# Reading a minibinder's interface with a Monosporascus Ecp2 protein

The target is an Ecp2 effector protein domain-containing protein from Monosporascus.

Target sequence: MVAFTKSILSLLAIAAFTNAAPTTDADSATVKRQRGVSCFDTDNENERASLSGAVECINYLASLGDTPCSASVGGTAFCNRPGVQITGIADTWQGAVSPCNNVARAAGAILDRCSRPGDNTVKGQNPAWGNGDLLVDIRNLVPIS

Starting minibinder: NEIKEKVKDFAEKLYDKSKVSEEELKEIWEGYEKSLSKEDFKEFKEIFMKYAADYMSYVLSLQ

The two are predicted to dock like this:
């Protein structure tokens, strides 16, 4: 009787391991870090960027490391390649700045979420990594002439 | 929506530089920052940033 009582207490420890509460983490803190990527459908298919050109721009911006990427309210081109422009847009008149590798990280997330596999095009926006004042935009800015 | 109309007006002026100077645009932006409530100016900025490139493409298409 007594020895089996100790074993029953060991079974209570097993029940504690079946407690799923620690994975309650759809944690609010995690959720608030995931905002920002917007994928755009558009009337104008010509504004969708080349995925391969966007990758070239991302590699270029990542290679710049901590070099500042500064943008104005009206937009500043960070990288142009055939079929793509990566632009920064500030939400303050004074402008916004992020390390270019953080722009590249934000652009990478746009590609991960917004690439269209049928034709390898992308159009979207995401705040620069760690800086909500600078918005990164990927599209093909080819005006209708 | 009055805030959306302010965004449209500002974006058209910003991307059609033949109509207003950068100093005039600064005055409009800072004027909204001072005159709108914090909530309304936050909404103005959010709408502007979401659609800024669409307004730029629209203005260029009128040329």
């Amino acid at each position: 009787m007594v020895a089996f009582t100790k074993s029953i207490l060991s079974l209570l420890a097993i029940a504690a391991f079946t407690n799923a509460a620690p994975t309650t983490d759809a944690d609010s803190a995690t959720v608030k870090r995931q905002r920002g990527v917007s994928c755009f459908d558009t009337d104008n298919e010509n504004e969708r960027a080349s995925l391969s050109g966007a990758v070239e721009c991302i590699n270029y911006l990542a290679s710049l490391g901590d070099t500042p990427c500064s943008a104005s309210v009206g937009g500043t081109a960070f990288c142009n390649r055939p079929g793509v422009q990566i632009t920064g847009i500030a939400d303050t008149w004074q402008g916004a700045v992020s390390p270019c590798n953080n722009v590249a990280r934000a652009a990478g997330a746009i590609l991960d979420r917004c690439s269209r596999p049928g034709d390898n095009t992308v159009k979207g926006q995401n705040p620069a990594w760690g800086n909500g004042d600078l918005l990164v935009d990927i599209r093909n800015l080819v005006p209708i002439s | 929506n009055e805030i959306k109309e302010k965004v449209k007006d500002f974006a058209e002026k910003l991307y059609d530089k033949s109509k207003v100077s950068e100093e005039e645009l600064k005055e409009i932006w800072e004027g909204y920052e001072k005159s709108l409530s914090k909530e309304d100016f936050k909404e103005f900025k959010e709408i502007f940033m979401k659609y800024a490139a669409d307004y730029m493409s629209y203005v260029l298409s009128l040329q």

All structures and outcomes here are computed predictions that have not been tested by experiment.

## Around the target's V73, G74 and W93

With W to K at binder position 29, predicted binding comes out weaker than for the starting design. W29, on helix 2, lies against the target's loop residues V73, D91, T92 and W93, whereas the lysine mutant has no reliable placement. A thin, charged chain probably cannot stand in for the broad ring. The starting sequence remains the working design.

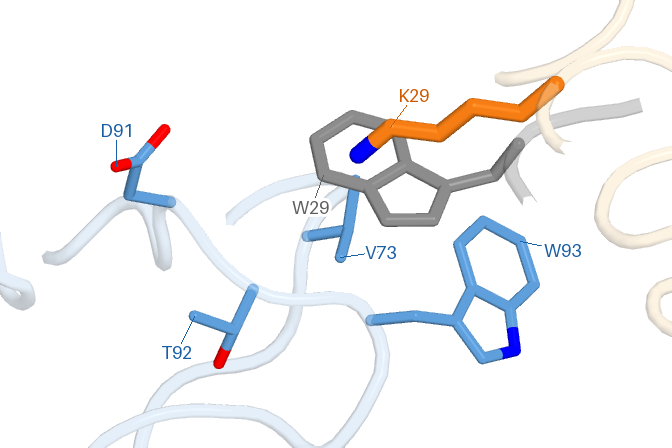
W to K at position 29 beside target V73, D91, T92 and W93, with the old side chain gray, the new one orange and target residues blue. Only one of the repeated predictions is pictured each time, with dashes for its possible hydrogen bonds; the text follows the consensus of the predictions, so the two can differ.

The mutant with W to Y at position 29 and L to S at position 60 shows no predicted gain or loss. Tyrosine keeps contact with target V73, T92 and W93 and hydrogen-bonds to the D91 backbone, suggesting that another aromatic can serve. On helix 3, S60 trades leucine's glancing contact with target I144 for a hydrogen bond to Q85. The binder shifts, and neither replacement is kept.

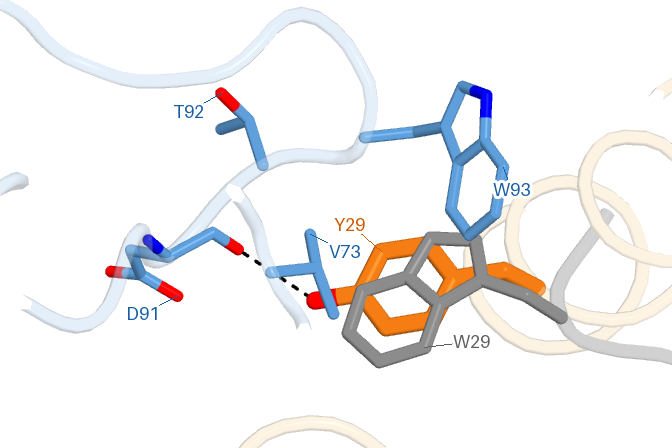
W to Y at position 29, with target V73, D91, T92 and W93.

After Y to N at position 15 and A to S at position 53, the modelled grip is looser than before. Y15, on helix 1, rests on target G74 and hydrogen-bonds to its backbone, while asparagine makes no lasting contact. Position 53, on helix 3, touches target R139 either way. Losing the tyrosine is a plausible cause, though the replacements are not tested separately.

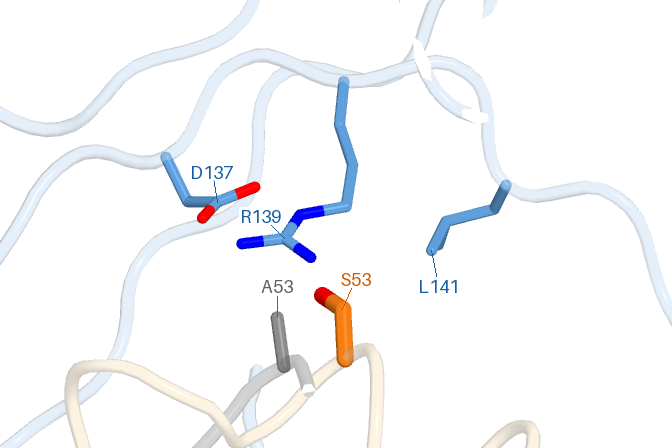
A to S at position 53, with target D137, R139 and L141.

Should L to R at position 14 and W to L at position 29 be adopted, the target is expected to be held more weakly. L14 normally sits against target V73 and G74, and this mutant finds no convincing binding mode. Either a charge beside that nonpolar patch or the missing ring at 29 could be responsible.

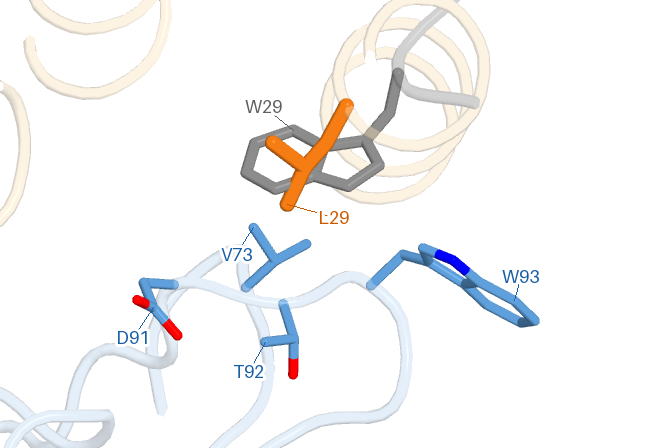
W to L at position 29, with target V73, D91, T92 and W93.

## Along the binder's third helix

So here's the deal with L to F at position 60: it is predicted to bind about the same. Leucine only grazes target I144, while phenylalanine reaches A77, N80 and Q85. The binder moves, so its K45 gains a salt bridge to target D91 and its L14 leaves target V73 and G74. Gains and losses may cancel, and leucine stays.

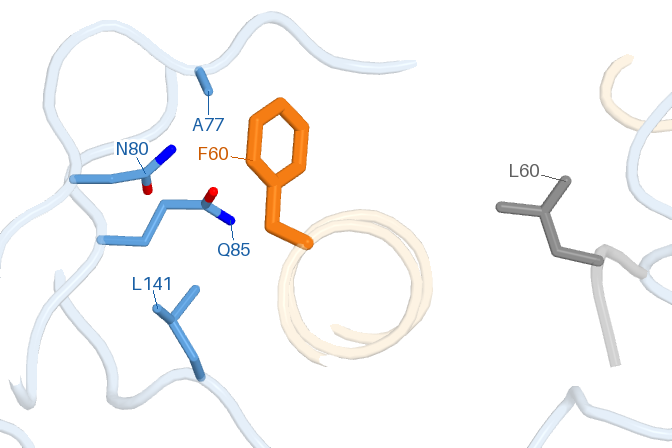
L to F at position 60 near target A77, N80, Q85 and L141, with the old binder laid onto the new pose.

With K to R at position 26 and M to Q at position 56, affinity is estimated to be close to that of the working design. Either basic side chain at 26, on helix 2, leans on target W93. Q56 swaps methionine's faint contact with target L141 for a hydrogen bond to the G74 backbone. A new hydrogen bond need not pay, since both partners give up water to form it. The working design is unchanged.

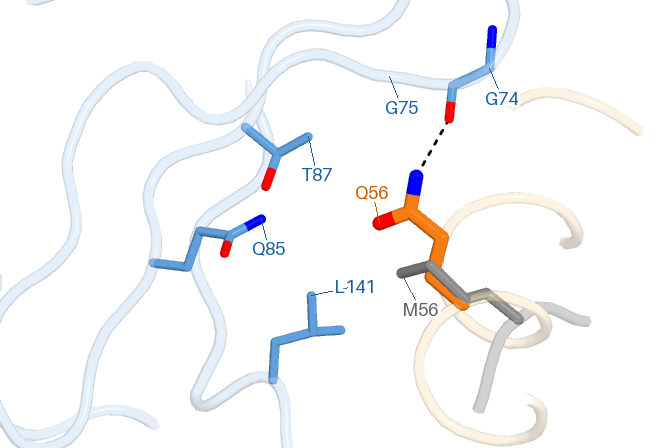
M to Q at position 56, with target G74, G75, Q85, T87 and L141.

With K to D at position 45, computed binding comes out weaker than for the working design. K45 only brushes target D91, yet the aspartate mutant cannot be placed with any certainty. Putting one carboxylate near another probably turns a mild attraction into repulsion.

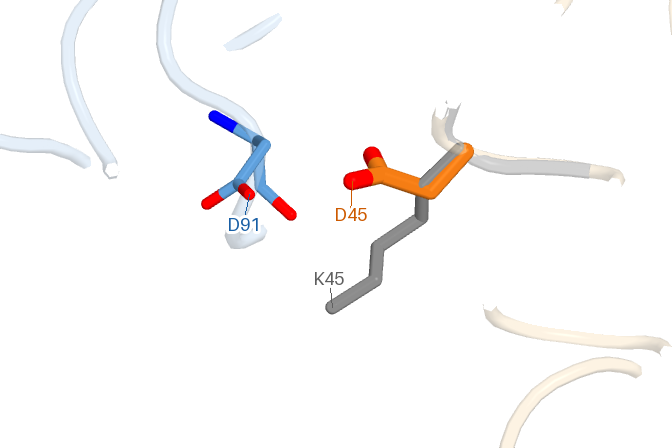
K to D at position 45 beside target D91, with the mutant laid onto the earlier pose.

F to Y at position 48 brings no gain and no loss in predicted binding. Both rings sit on target V73, and the added hydroxyl hydrogen-bonds to its backbone. Meanwhile the binder shifts and its L14 loses touch with V73, which may offset the new bond. Phenylalanine stays.

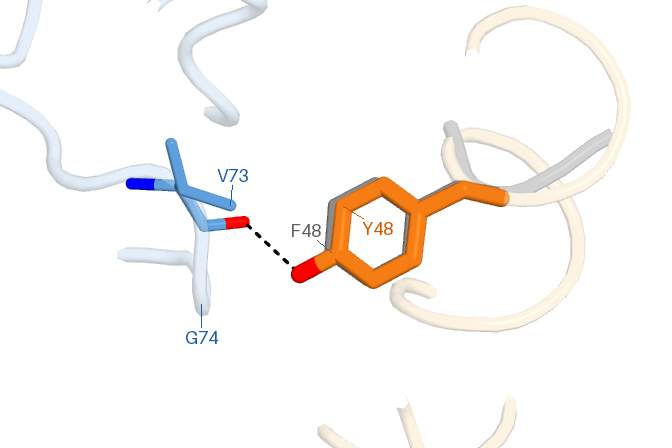
F to Y at position 48 beside target V73 and G74, with the old binder laid onto the new pose.

After K to F at position 45, the modelled grip is looser than before. Lysine's light contact with target D91 gives way to a complex with no dependable pose. Phenylalanine is uncharged, so repulsion cannot explain both this result and the aspartate one. More likely, lysine itself is useful here.

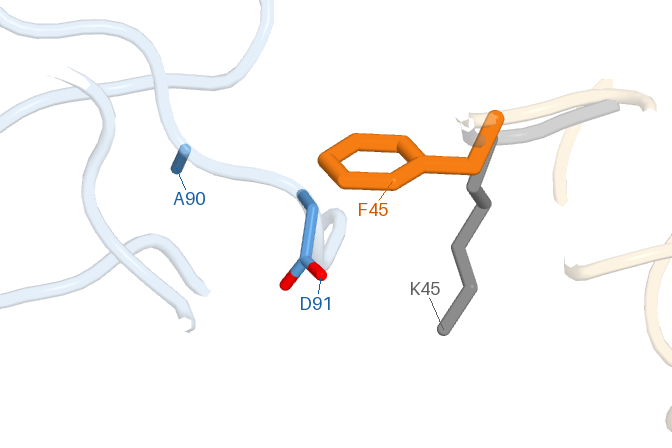
K to F at position 45 near target A90 and D91, with the mutant laid onto the earlier pose.

## The target's strands and neighboring loops

Should K to R at position 26 and A to E at position 53 be adopted, the target is predicted to be held far more tightly. R26 rests on target W93 as lysine does. Where alanine touches only target R139, glutamate lies across strand residues T87, D137 and R139, hydrogen-bonding to T87 and forming a salt bridge with R139, although its charge sits close to that of D137. These contacts suggest position 53 matters more, but the pair is not separated. Both replacements enter the working design.

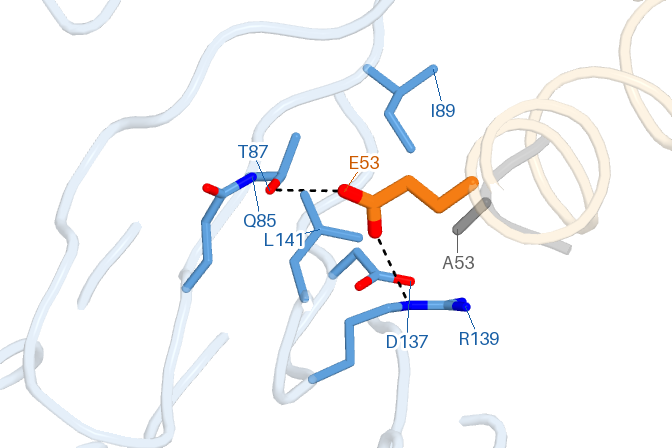
A to E at position 53, with target Q85, T87, I89, D137, R139 and L141.

So here's the deal with L to G at position 60: it is predicted to bind far worse. In the current working design L60 lies against target I144, whereas glycine has no persistent contact and the binder moves. Lost nonpolar contact may contribute, as may glycine's tendency to loosen a helix, which would fit the earlier tolerance of serine.

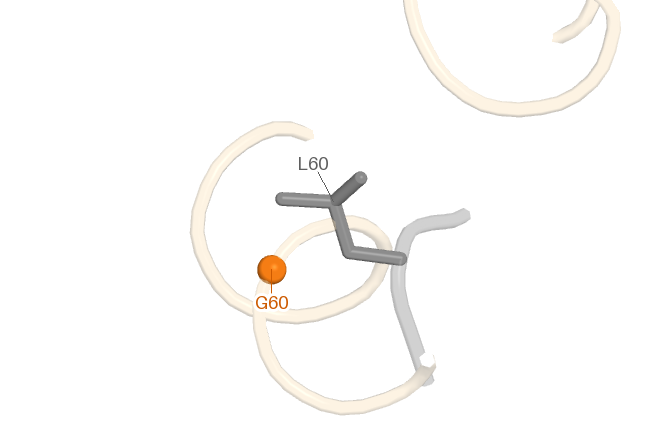
L to G at position 60, with the old binder laid onto the new pose and no target residue near enough to draw.

With K to R at position 45 and M to L at position 49, affinity is estimated to be far lower than that of the working design. K45 touches target D91, and M49 fits against I89, D91 and L135, but the mutant has no trustworthy placement. Charge and nonpolar character are preserved, so shape may matter at one or both positions. The contacts cannot say which.

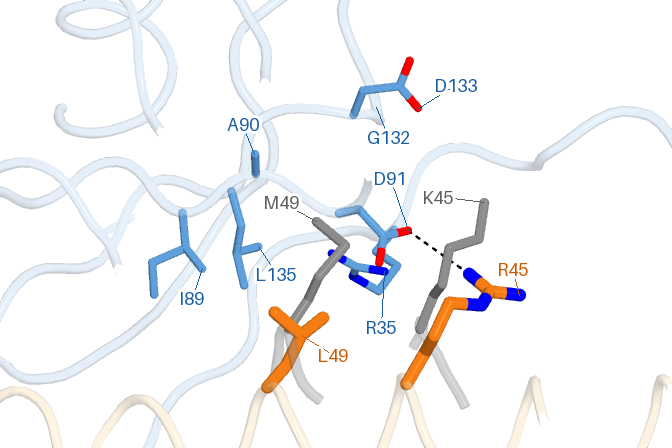
K to R at position 45 and M to L at position 49, with target residues including I89, D91, D133 and L135.

With E to L at position 53, predicted binding comes out far stronger than for the working design, and leucine is carried forward. It gives up glutamate's hydrogen bond and salt bridge but still covers target T87, D137 and R139, and adds I89 and L141. The binder shifts, bringing its M56 onto target I144. Despite its charged residues, this patch seems to reward nonpolar packing, and removing an acid from beside D137 probably helps too.

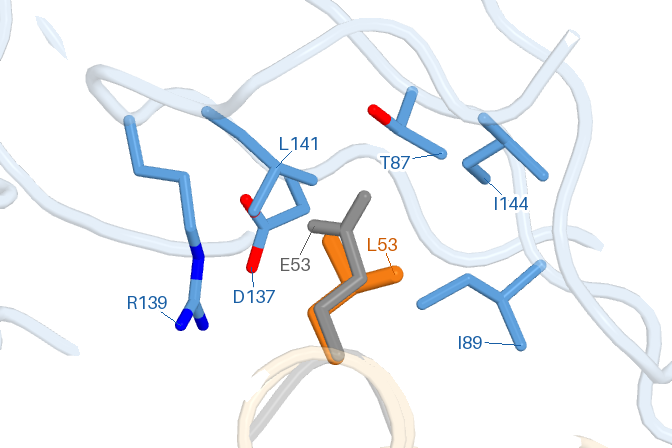
E to L at position 53 among target T87, I89, D137, R139, L141 and I144, with the old binder laid onto the new pose.

The mutant with K to Y at position 45 and L to Y at position 53 is one to drop, with much worse predicted binding and no credible pose. It removes a lysine that now forms a salt bridge with target D91, and puts a bulky ring where leucine fits between T87, I89 and L141. Either change could do the damage.

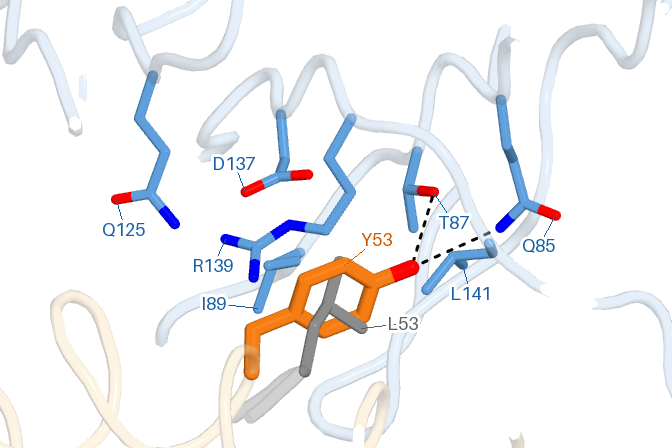
L to Y at position 53, with target residues including T87, I89, D137, R139 and L141.

After L to F at position 53 and M to D at position 56, the computed grip is far looser than before. Phenylalanine keeps leucine's target partners except L141. Aspartate also leaves L141, touching P143 and I144 and hydrogen-bonding to the I144 backbone. The binder moves and gains polar contacts elsewhere, but its Y15 stops resting on target G74 and its W29 loses D91 and T92. An oversized ring, a charge beside nonpolar residues, or both may be unseating it.

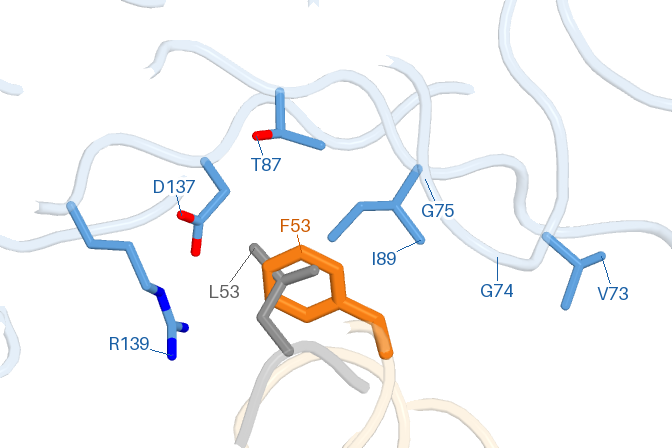
L to F at position 53, with target residues including T87, I89, D137 and R139.

## The edges of the interface

Should L to Q at position 14 and I to L at position 47 be adopted, the target is expected to be held about equally tightly. Glutamine touches target G74 as leucine does, and neither side chain at 47 engages the target consistently. The pose shifts, with binder M56 exchanging target L141 for V142 and P143. Neither replacement is kept.

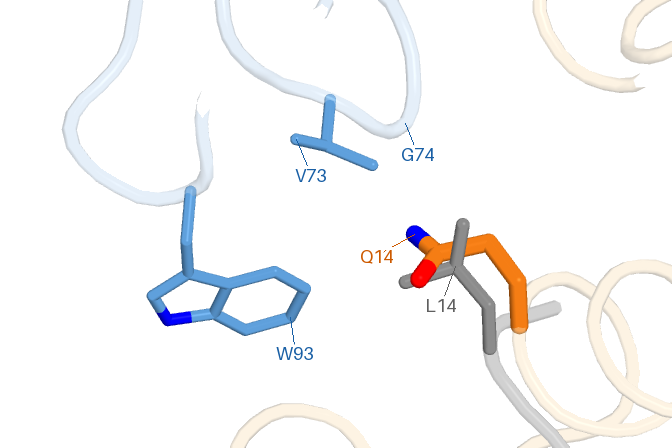
L to Q at position 14, with target V73, G74 and W93.

So here's the deal with K to R at position 8 and D to E at position 54: predicted binding is about the same. Position 8 has no lasting target contact either way. E54 keeps aspartate's salt bridge to target R139 and adds one to K123, but remains near the like charge of E47. Binder A52 and L53 also lose target I89 and L141 respectively, perhaps cancelling any benefit. The working design stands.

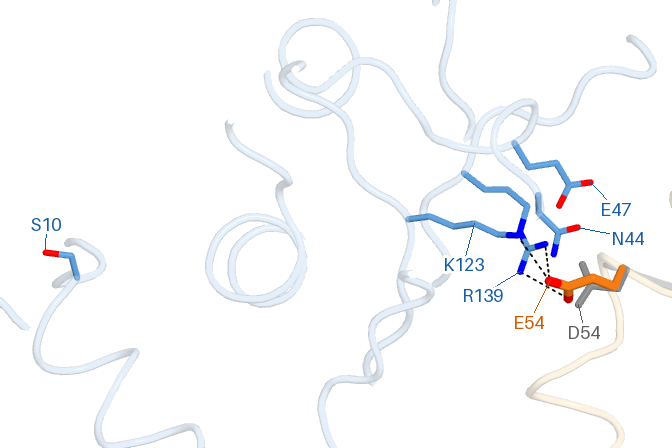
D to E at position 54, with target residues including E47, K123 and R139.

## What this target wants

The best design carries K to R at position 26 and A to L at position 53. It is predicted to bind far better than the start, with a confidently modelled interface.

Final sequence: NEIKEKVKDFAEKLYDKSKVSEEELREIWEGYEKSLSKEDFKEFKEIFMKYALDYMSYVLSLQ

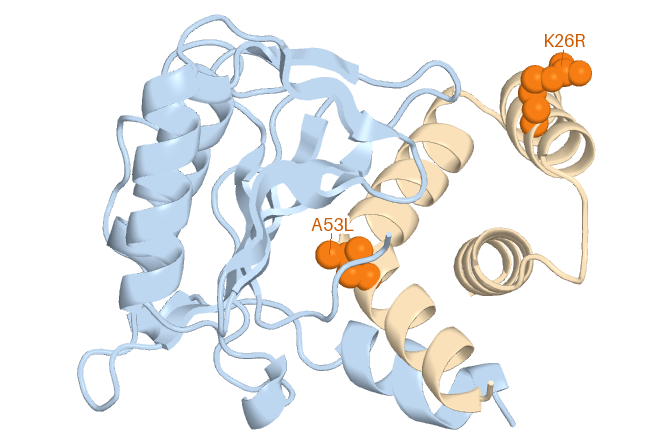
The whole final complex, with the target pale blue, the binder pale orange and the changed side chains R26 and L53 as orange spheres.

The predictions favor a medium-sized nonpolar side chain at binder position 53, with leucine covering target T87, I89, D137, R139 and L141. They also favor an aromatic at 29 against target V73 and W93, and lysine at 45 beside D91. Binder Y15 and M49 look worth keeping, though each is changed only alongside another residue. An aromatic at 48 suits target V73, while binder M56 and L60 supply nonpolar surface toward the target's L141 and I144 loop.

They disfavor lysine at 29, aspartate or phenylalanine at 45 and glycine at 60. Large rings at 53 also look risky, on evidence from paired replacements only. Extra hydrogen bonds or salt bridges from positions 48, 54 and 56 come with no predicted gain, so a close nonpolar fit against the strands appears to be the better investment.